# A nanobody against the carrier domain of hybrid PKS-NRPS synthetase 1

The target was the carrier domain of hybrid PKS-NRPS synthetase 1 from Dothistroma septosporum.

Target sequence: SADQLVEAEVLRIWREVLGEEAHLDSESDFFSVGGDSLLVIKLQAGIKALMGLSISLAELYETSTLREMAEKMASVR

Starting nanobody: QLQLVESGGGLVQAGGSMRLSCAASRNIGIGVMGWHRQAPGKQRELVAKISSTSIYYADSVKGRFTISRDNTKNTVYLQMNSLKVEDTAVYYCAAFDFYDPRYYWGQGTQVTVSS

Structure prediction before any mutation:
């Protein structure tokens, strides 16, 4: 589905930013799995560079699970 | 700086209930507060979070856990009902403060559910 395609895009960026493969699924939370305030800035930059989307840090903190973040990206595209 | 202090953990029988509290050192009414947990040998996971506009629950706790916030006390709560052995974990309070955009963690409180 379109939502699953966006989730796959976001997941690829998460893997790039987090550096090591963790067990990640739709319920994974960026901060639970090792993300932090520095890495969220890298995530924001990655989303802009790879998806062309400008998303605030506050929005990323609020939509911190993979599913939520993908839904947010889909809604603003 | 923001300090988060958890309380309320301990030992409880399966099927029982327990309430966790997390007191923030100042008001974070426009931020996000939540509970994460880490069971032995497992990756840390989000349990529930609350903002001014939304509440989120992990699928594993929906219908059993309720997150709530008392802004007059700068405190977030996690009411845990129908507890299972697999809910055994260290539970961490976490928060994002919009005015100091950092993600803060508490020290954690142990919850042990025995059969």
């Amino acid at each position: 589905s379109a939502d699953q395609l966006v989730e796959a895009e976001v997941l690829r960026i998460w893997r790039e930013v987090l550096g090591e493969e963790a067990h990640l699924d739709s319920e994974s939370d960026f901060f639970s799995v090792g993300g932090d305030s520095l890495l969220v800035i890298k995530l924001q930059a990655g989303i802009k560079a790879l998806m062309g989307l400008s998303i605030s840090l506050a929005e990323l903190y609020e939509t911190s699970t993979l599913r939520e973040m993908a839904e947010k990206m889909a809604s603003v595209r | 700086q923001l300090q988060l202090v958890e309380s309320g953990g301990g030992l409880v029988q399966a099927g029982g209930s327990m309430r966790l509290s997390c007191a923030a050192s100042r008001n974070i009414g426009i931020g996000v507060m939540g509970w994460h947990r880490q069971a032995p040998g497992k990756q840390r996971e989000l349990v529930a979070k609350i903002s001014s506009t939304s509440i989120y629950y992990a699928d594993s706790v929906k219908g059993r856990f309720t997150i709530s916030r008392d802004n007059t006390k700068n405190t977030v709560y996690l009411q845990m009902n129908s507890l299972k052995v697999e809910d055994t974990a260290v539970y961490y309070c976490a928060a994002f403060d919009f005015y100091d955009p950092r993600y803060y963690w508490g020290q954690g409180t142990q919850v042990t559910v025995s059969s």

Every structure and outcome described here was predicted by computation, and binding was never measured.

## CDR3 and CDR2

The first design carried Y103M in the binder's CDR3 (numbering is sequential along each chain). Y103 lay against target F31 and Y61, and its backbone hydrogen-bonded to target S37. The substitution was predicted to be harmful. The variant could not be placed reliably on the target, perhaps because a flexible methionine is a poor replacement for a ring beside two aromatic residues.

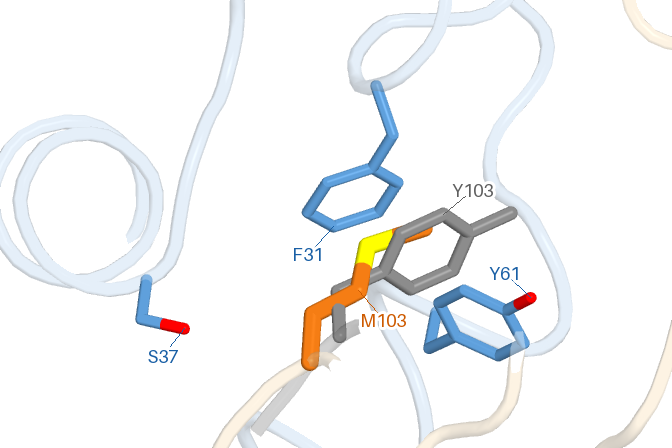
Y103M near target F31, S37 and Y61, with the old side chain in gray, the new one in orange and target residues in blue. Each close-up shows one of several predicted models, with close polar atoms joined by dashes; the text goes by what most predictions agree on, which may be fewer bonds.

Next door, R102G removed a side chain that only grazed target S37 and Y61. Predicted affinity was far lower than for the starting design, which remained the baseline, and no dependable pose emerged. Such light contacts did not explain the loss, though glycine may have made CDR3 too flexible.

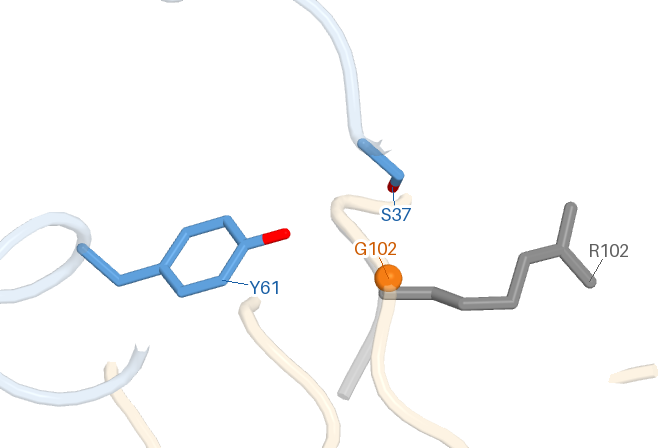
R102G beside target S37 and Y61.

In CDR2, Y56R replaced a tyrosine resting on target T65 and E68. The predicted effect was strongly negative, and the binder's placement became uncertain. Although arginine could in principle pair with the glutamate, the flat ring probably fitted this surface better.

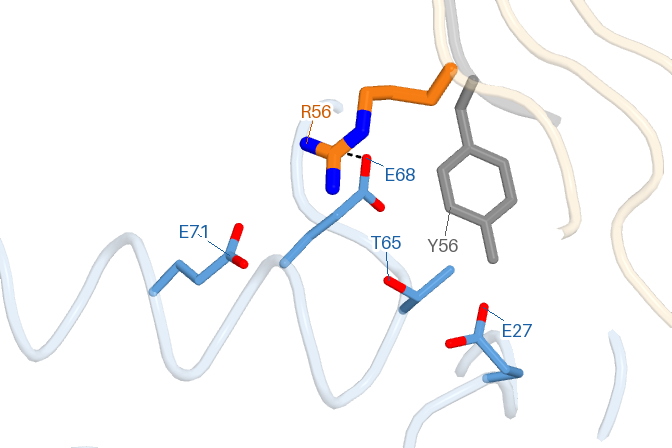
Y56R with target E27, T65, E68 and E71.

Back in CDR3, Y103K put a lysine in place of the ring that touched target F31 and Y61. Predicted affinity was lower. The lysine still met both aromatics, kept the backbone hydrogen bond to target S37 and added one to Y61, while binder S51 settled against target E62. In the binder's framework, however, Q43 lost its hydrogen bond to the backbone of target H23, and R44 lost those to the backbone of F31 and S32. With both replacements faring worse, the ring at 103 seemed to help seat the nanobody as a whole.

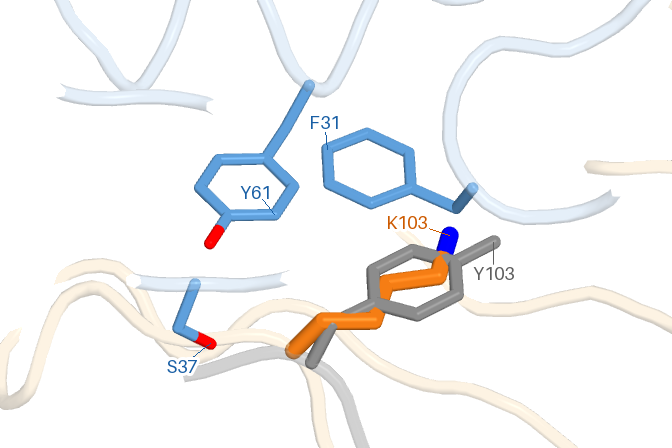
Y103K with target F31, S37 and Y61.

S51Y enlarged a CDR2 residue that lightly brushed target E62. This was predicted to be very harmful. There was no trustworthy complex to inspect, but a tyrosine may simply have been too bulky for the space.

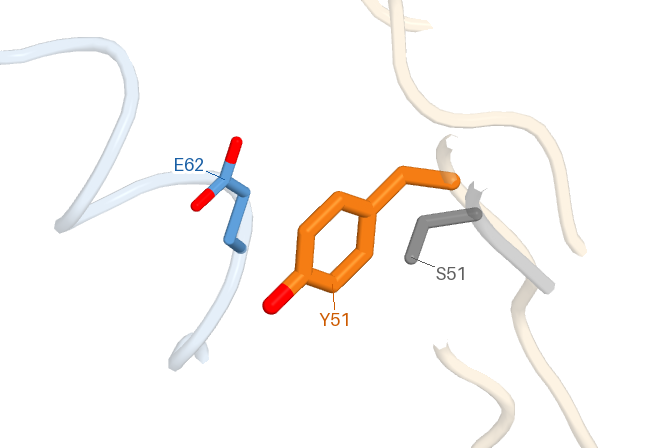
S51Y next to target E62.

F96R introduced a charge into CDR3, where the phenylalanine sat on A58 and Y61 of a target helix. The predicted effect was negative, and the pose was too uncertain to interpret. A long, cationic side chain was plausibly a poor partner for a patch made of a methyl group and an aromatic ring.

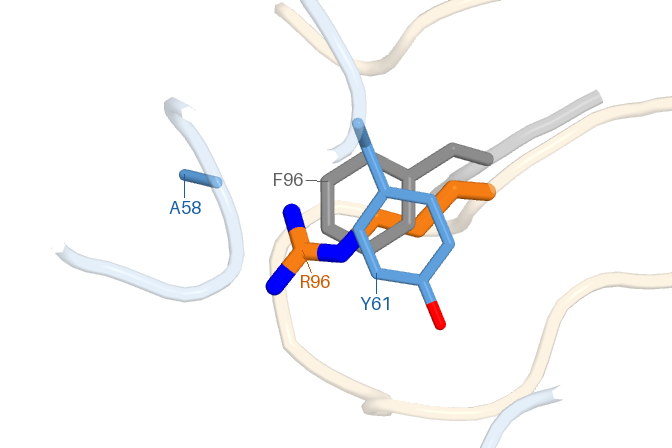
F96R beside target A58 and Y61.

K49Y changed a CDR2 lysine with three polar partners on the target: it hydrogen-bonded to S64 and the backbone of E62, and formed a salt bridge with E68. Predicted affinity was much lower, and no convincing complex formed. Tyrosine has no positive charge and a very different shape, so it probably could not sustain that network. The starting design was still the baseline.

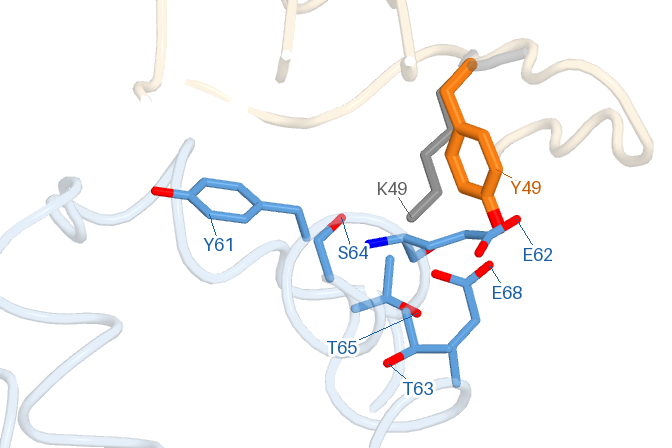
The K49Y variant laid onto the earlier design's pose, with target E62, S64, E68 and their neighbours.

F96H exchanged the CDR3 phenyl ring on target A58 and Y61 for an imidazole. The predicted effect was strongly positive, and this design became the baseline. The histidine lay against Y61 and made no new contacts, so the contacts alone did not account for the gain. A smaller, more polar ring may have fitted more comfortably while still offering the target tyrosine a flat face.

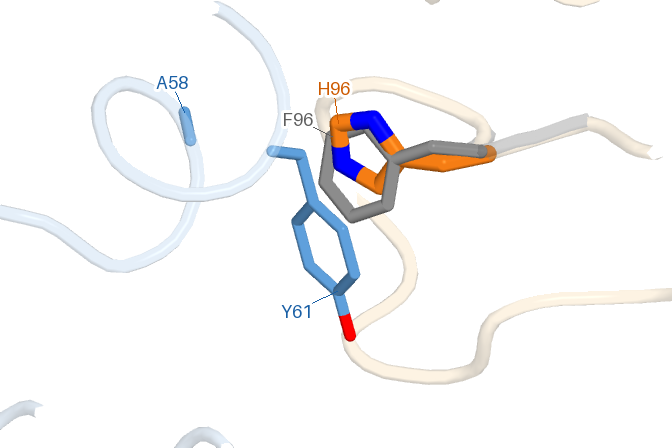
F96H with target A58 and Y61.

On that background, P101M replaced a CDR3 proline whose backbone hydrogen-bonded to target Y61. It was predicted to be helpful and was carried forward with F96H. The methionine preserved the hydrogen bond and reached target A58, while binder F98 drew away from that alanine and binder S51 came to rest on target E62. The longer nonpolar side chain probably covered the helix better, although freeing the backbone from proline may also have contributed.

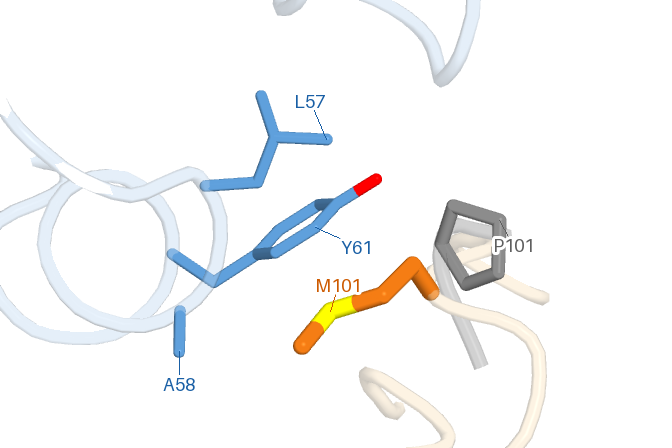
P101M near target L57, A58 and Y61.

In the new baseline, binder H96 touched both A58 and Y61 of the target, and H96Y gave it a larger ring bearing a hydroxyl. Predicted affinity was far lower. The tyrosine kept the contact with Y61, but neither it nor binder M101 lay on target A58 any longer. Together with the result for phenylalanine, this suggested that a six-membered ring was too large for the site.

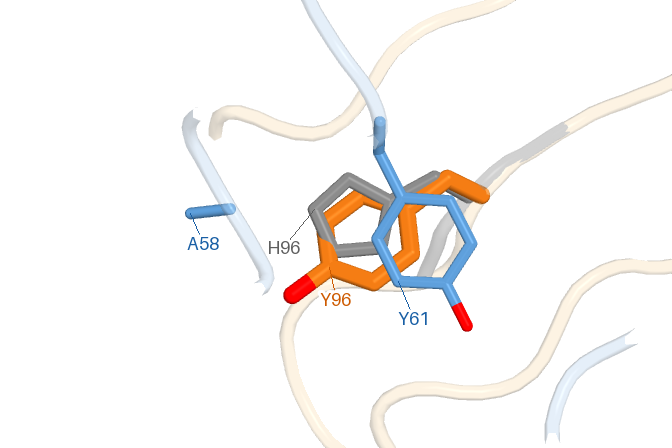
H96Y alongside target A58 and Y61.

H96K offered the same two target residues a flexible chain ending in an amine. This was predicted to be very harmful, and the binder found no reliable position. Lysine thus echoed arginine, which made it unlikely that histidine owed its advantage to any positive charge it might carry.

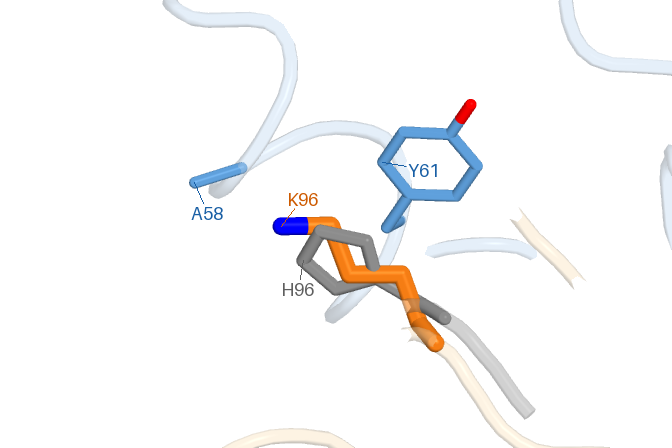
H96K near target A58 and Y61.

In CDR2, K49E reversed the charge of the residue that linked target E62, S64 and E68. The predicted effect was again strongly negative, with no credible pose. A carboxylate cannot donate the lysine's hydrogen bonds, and it would presumably be repelled by the target's glutamates.

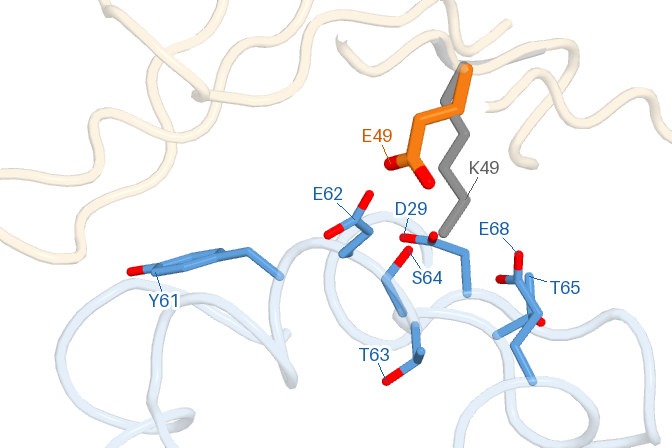
The K49E variant laid onto the earlier design's pose, with target residues including D29, E62, S64 and E68.

H96M placed an uncharged, flexible side chain where the histidine met target A58 and Y61. Predicted affinity was lower, though the drop was smaller than with tyrosine or lysine, and H96 stayed. Methionine touched the same two residues, so no missing partner explained the difference. The compact shape or the polarity of the imidazole may have been what mattered.

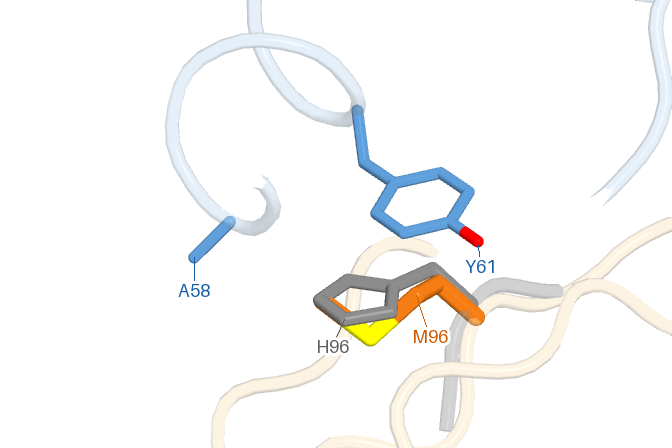
H96M with target A58 and Y61.

## CDR1 and the edge of the interface

V32I added a methyl group to a CDR1 valine that leaned on target E62. The substitution was predicted to be harmless but brought no advantage, and the baseline kept its valine. Isoleucine reached target Y61 as well as E62, while binder S51 no longer pressed against E62. The two small changes may have cancelled out.

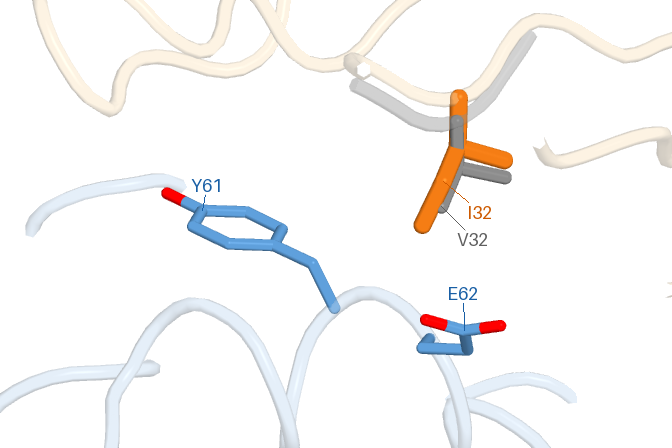
V32I beside target Y61 and E62.

A58R changed the binder's own A58, a CDR2 residue that only skimmed target E27. Predicted affinity was higher, and the substitution joined F96H and P101M in the baseline. The arginine lay along E27 and formed a salt bridge with it, and binder Y56 gained a hydrogen bond to the same glutamate. Binder D59 also sat close to E27, so the new positive charge may have eased the repulsion between the two acids as well as adding a contact of its own.

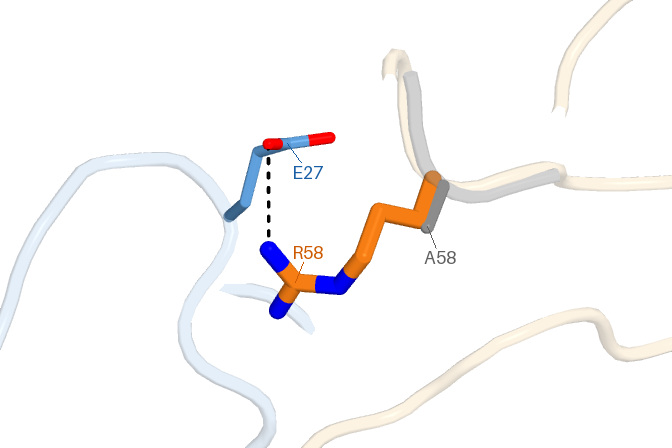
Binder A58R next to target E27.

## The loops facing target A58 and E62

F98D put an acid in place of a CDR3 phenylalanine that by now made only glancing contact with target A58. Predicted affinity was essentially unchanged, and the substitution was not kept. The aspartate had no lasting partner on the target. Elsewhere, binder M101 gained packing against target Y61, and binder T53 lost a hydrogen bond to target E62. That so drastic a change was tolerated suggested that position 98 contributed little in this baseline.

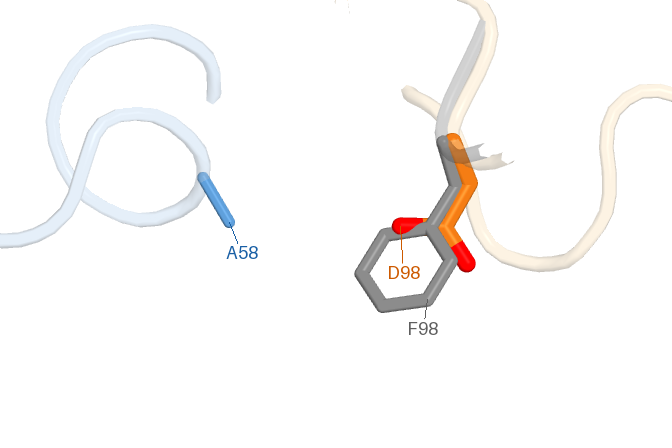
F98D near target A58.

K49R swapped the amine that engaged target E62, S64 and E68 for a guanidinium group. The predicted effect was neutral, so lysine stayed. Arginine reproduced both hydrogen bonds and the salt bridge. Around it, binder V32 and M101 settled onto target Y61 and binder R58 hydrogen-bonded to the backbone of target E27, but binder S51 and T53 lost their hydrogen bonds to target E62. Set beside tyrosine and glutamate, the result implied that position 49 needed a positively charged hydrogen-bond donor, and that either basic residue would serve.

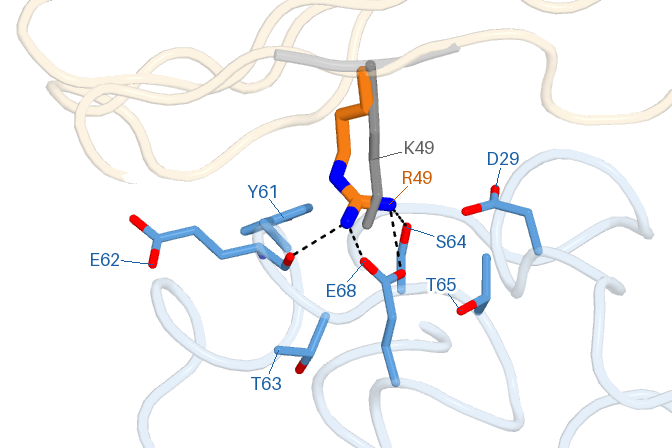
K49R among target E62, S64, E68 and nearby residues.

## The whole interface

The best design combined A58R/F96H/P101M. Its predicted affinity was far higher than that of the starting nanobody, and its interface was modelled with confidence.

Final nanobody: QLQLVESGGGLVQAGGSMRLSCAASRNIGIGVMGWHRQAPGKQRELVAKISSTSIYYRDSVKGRFTISRDNTKNTVYLQMNSLKVEDTAVYYCAAHDFYDMRYYWGQGTQVTVSS

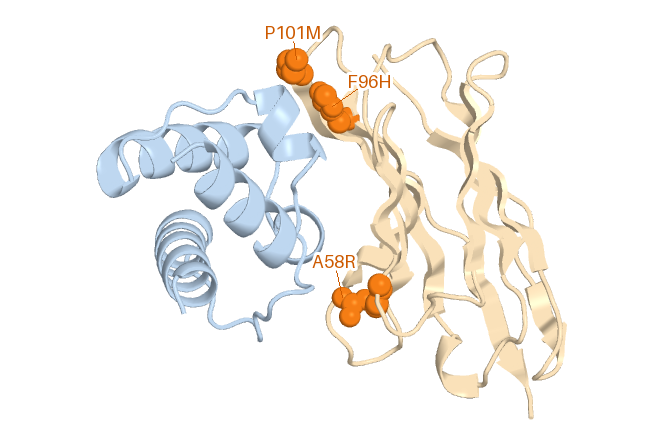
The final complex, with the target in pale blue, the binder in pale orange and the side chains that differ from the start as orange spheres.

On the target's nonpolar surface, formed by F31, L57, A58 and Y61, the predictions favored a closely fitted CDR3. That meant histidine at 96, where larger rings, basic residues and methionine all did worse, and methionine at 101, which in the final design covered target L57 and A58. They also favored keeping tyrosine at 103 over a flexible chain, and arginine at 102 over glycine. Framework residues H36, Q43, R44, L46 and W105 held the region around target F31 and S32, but were never varied, so their preferences remained unknown.

Against the target's acidic residues, the predictions favored positive charge at particular places in CDR2: lysine or arginine at 49 for target E62, S64 and E68, and arginine at 58 for target E27. Position 56 did better with its tyrosine, and 51 with its small serine. There was latitude at 32, which accepted isoleucine, and at 98, which accepted aspartate. The changes to avoid, on these predictions, were losing the positive charge at 49, adding bulk at 51 or 96, and trading the rings at 56, 96 or 103 for basic side chains, however acidic the target looks overall.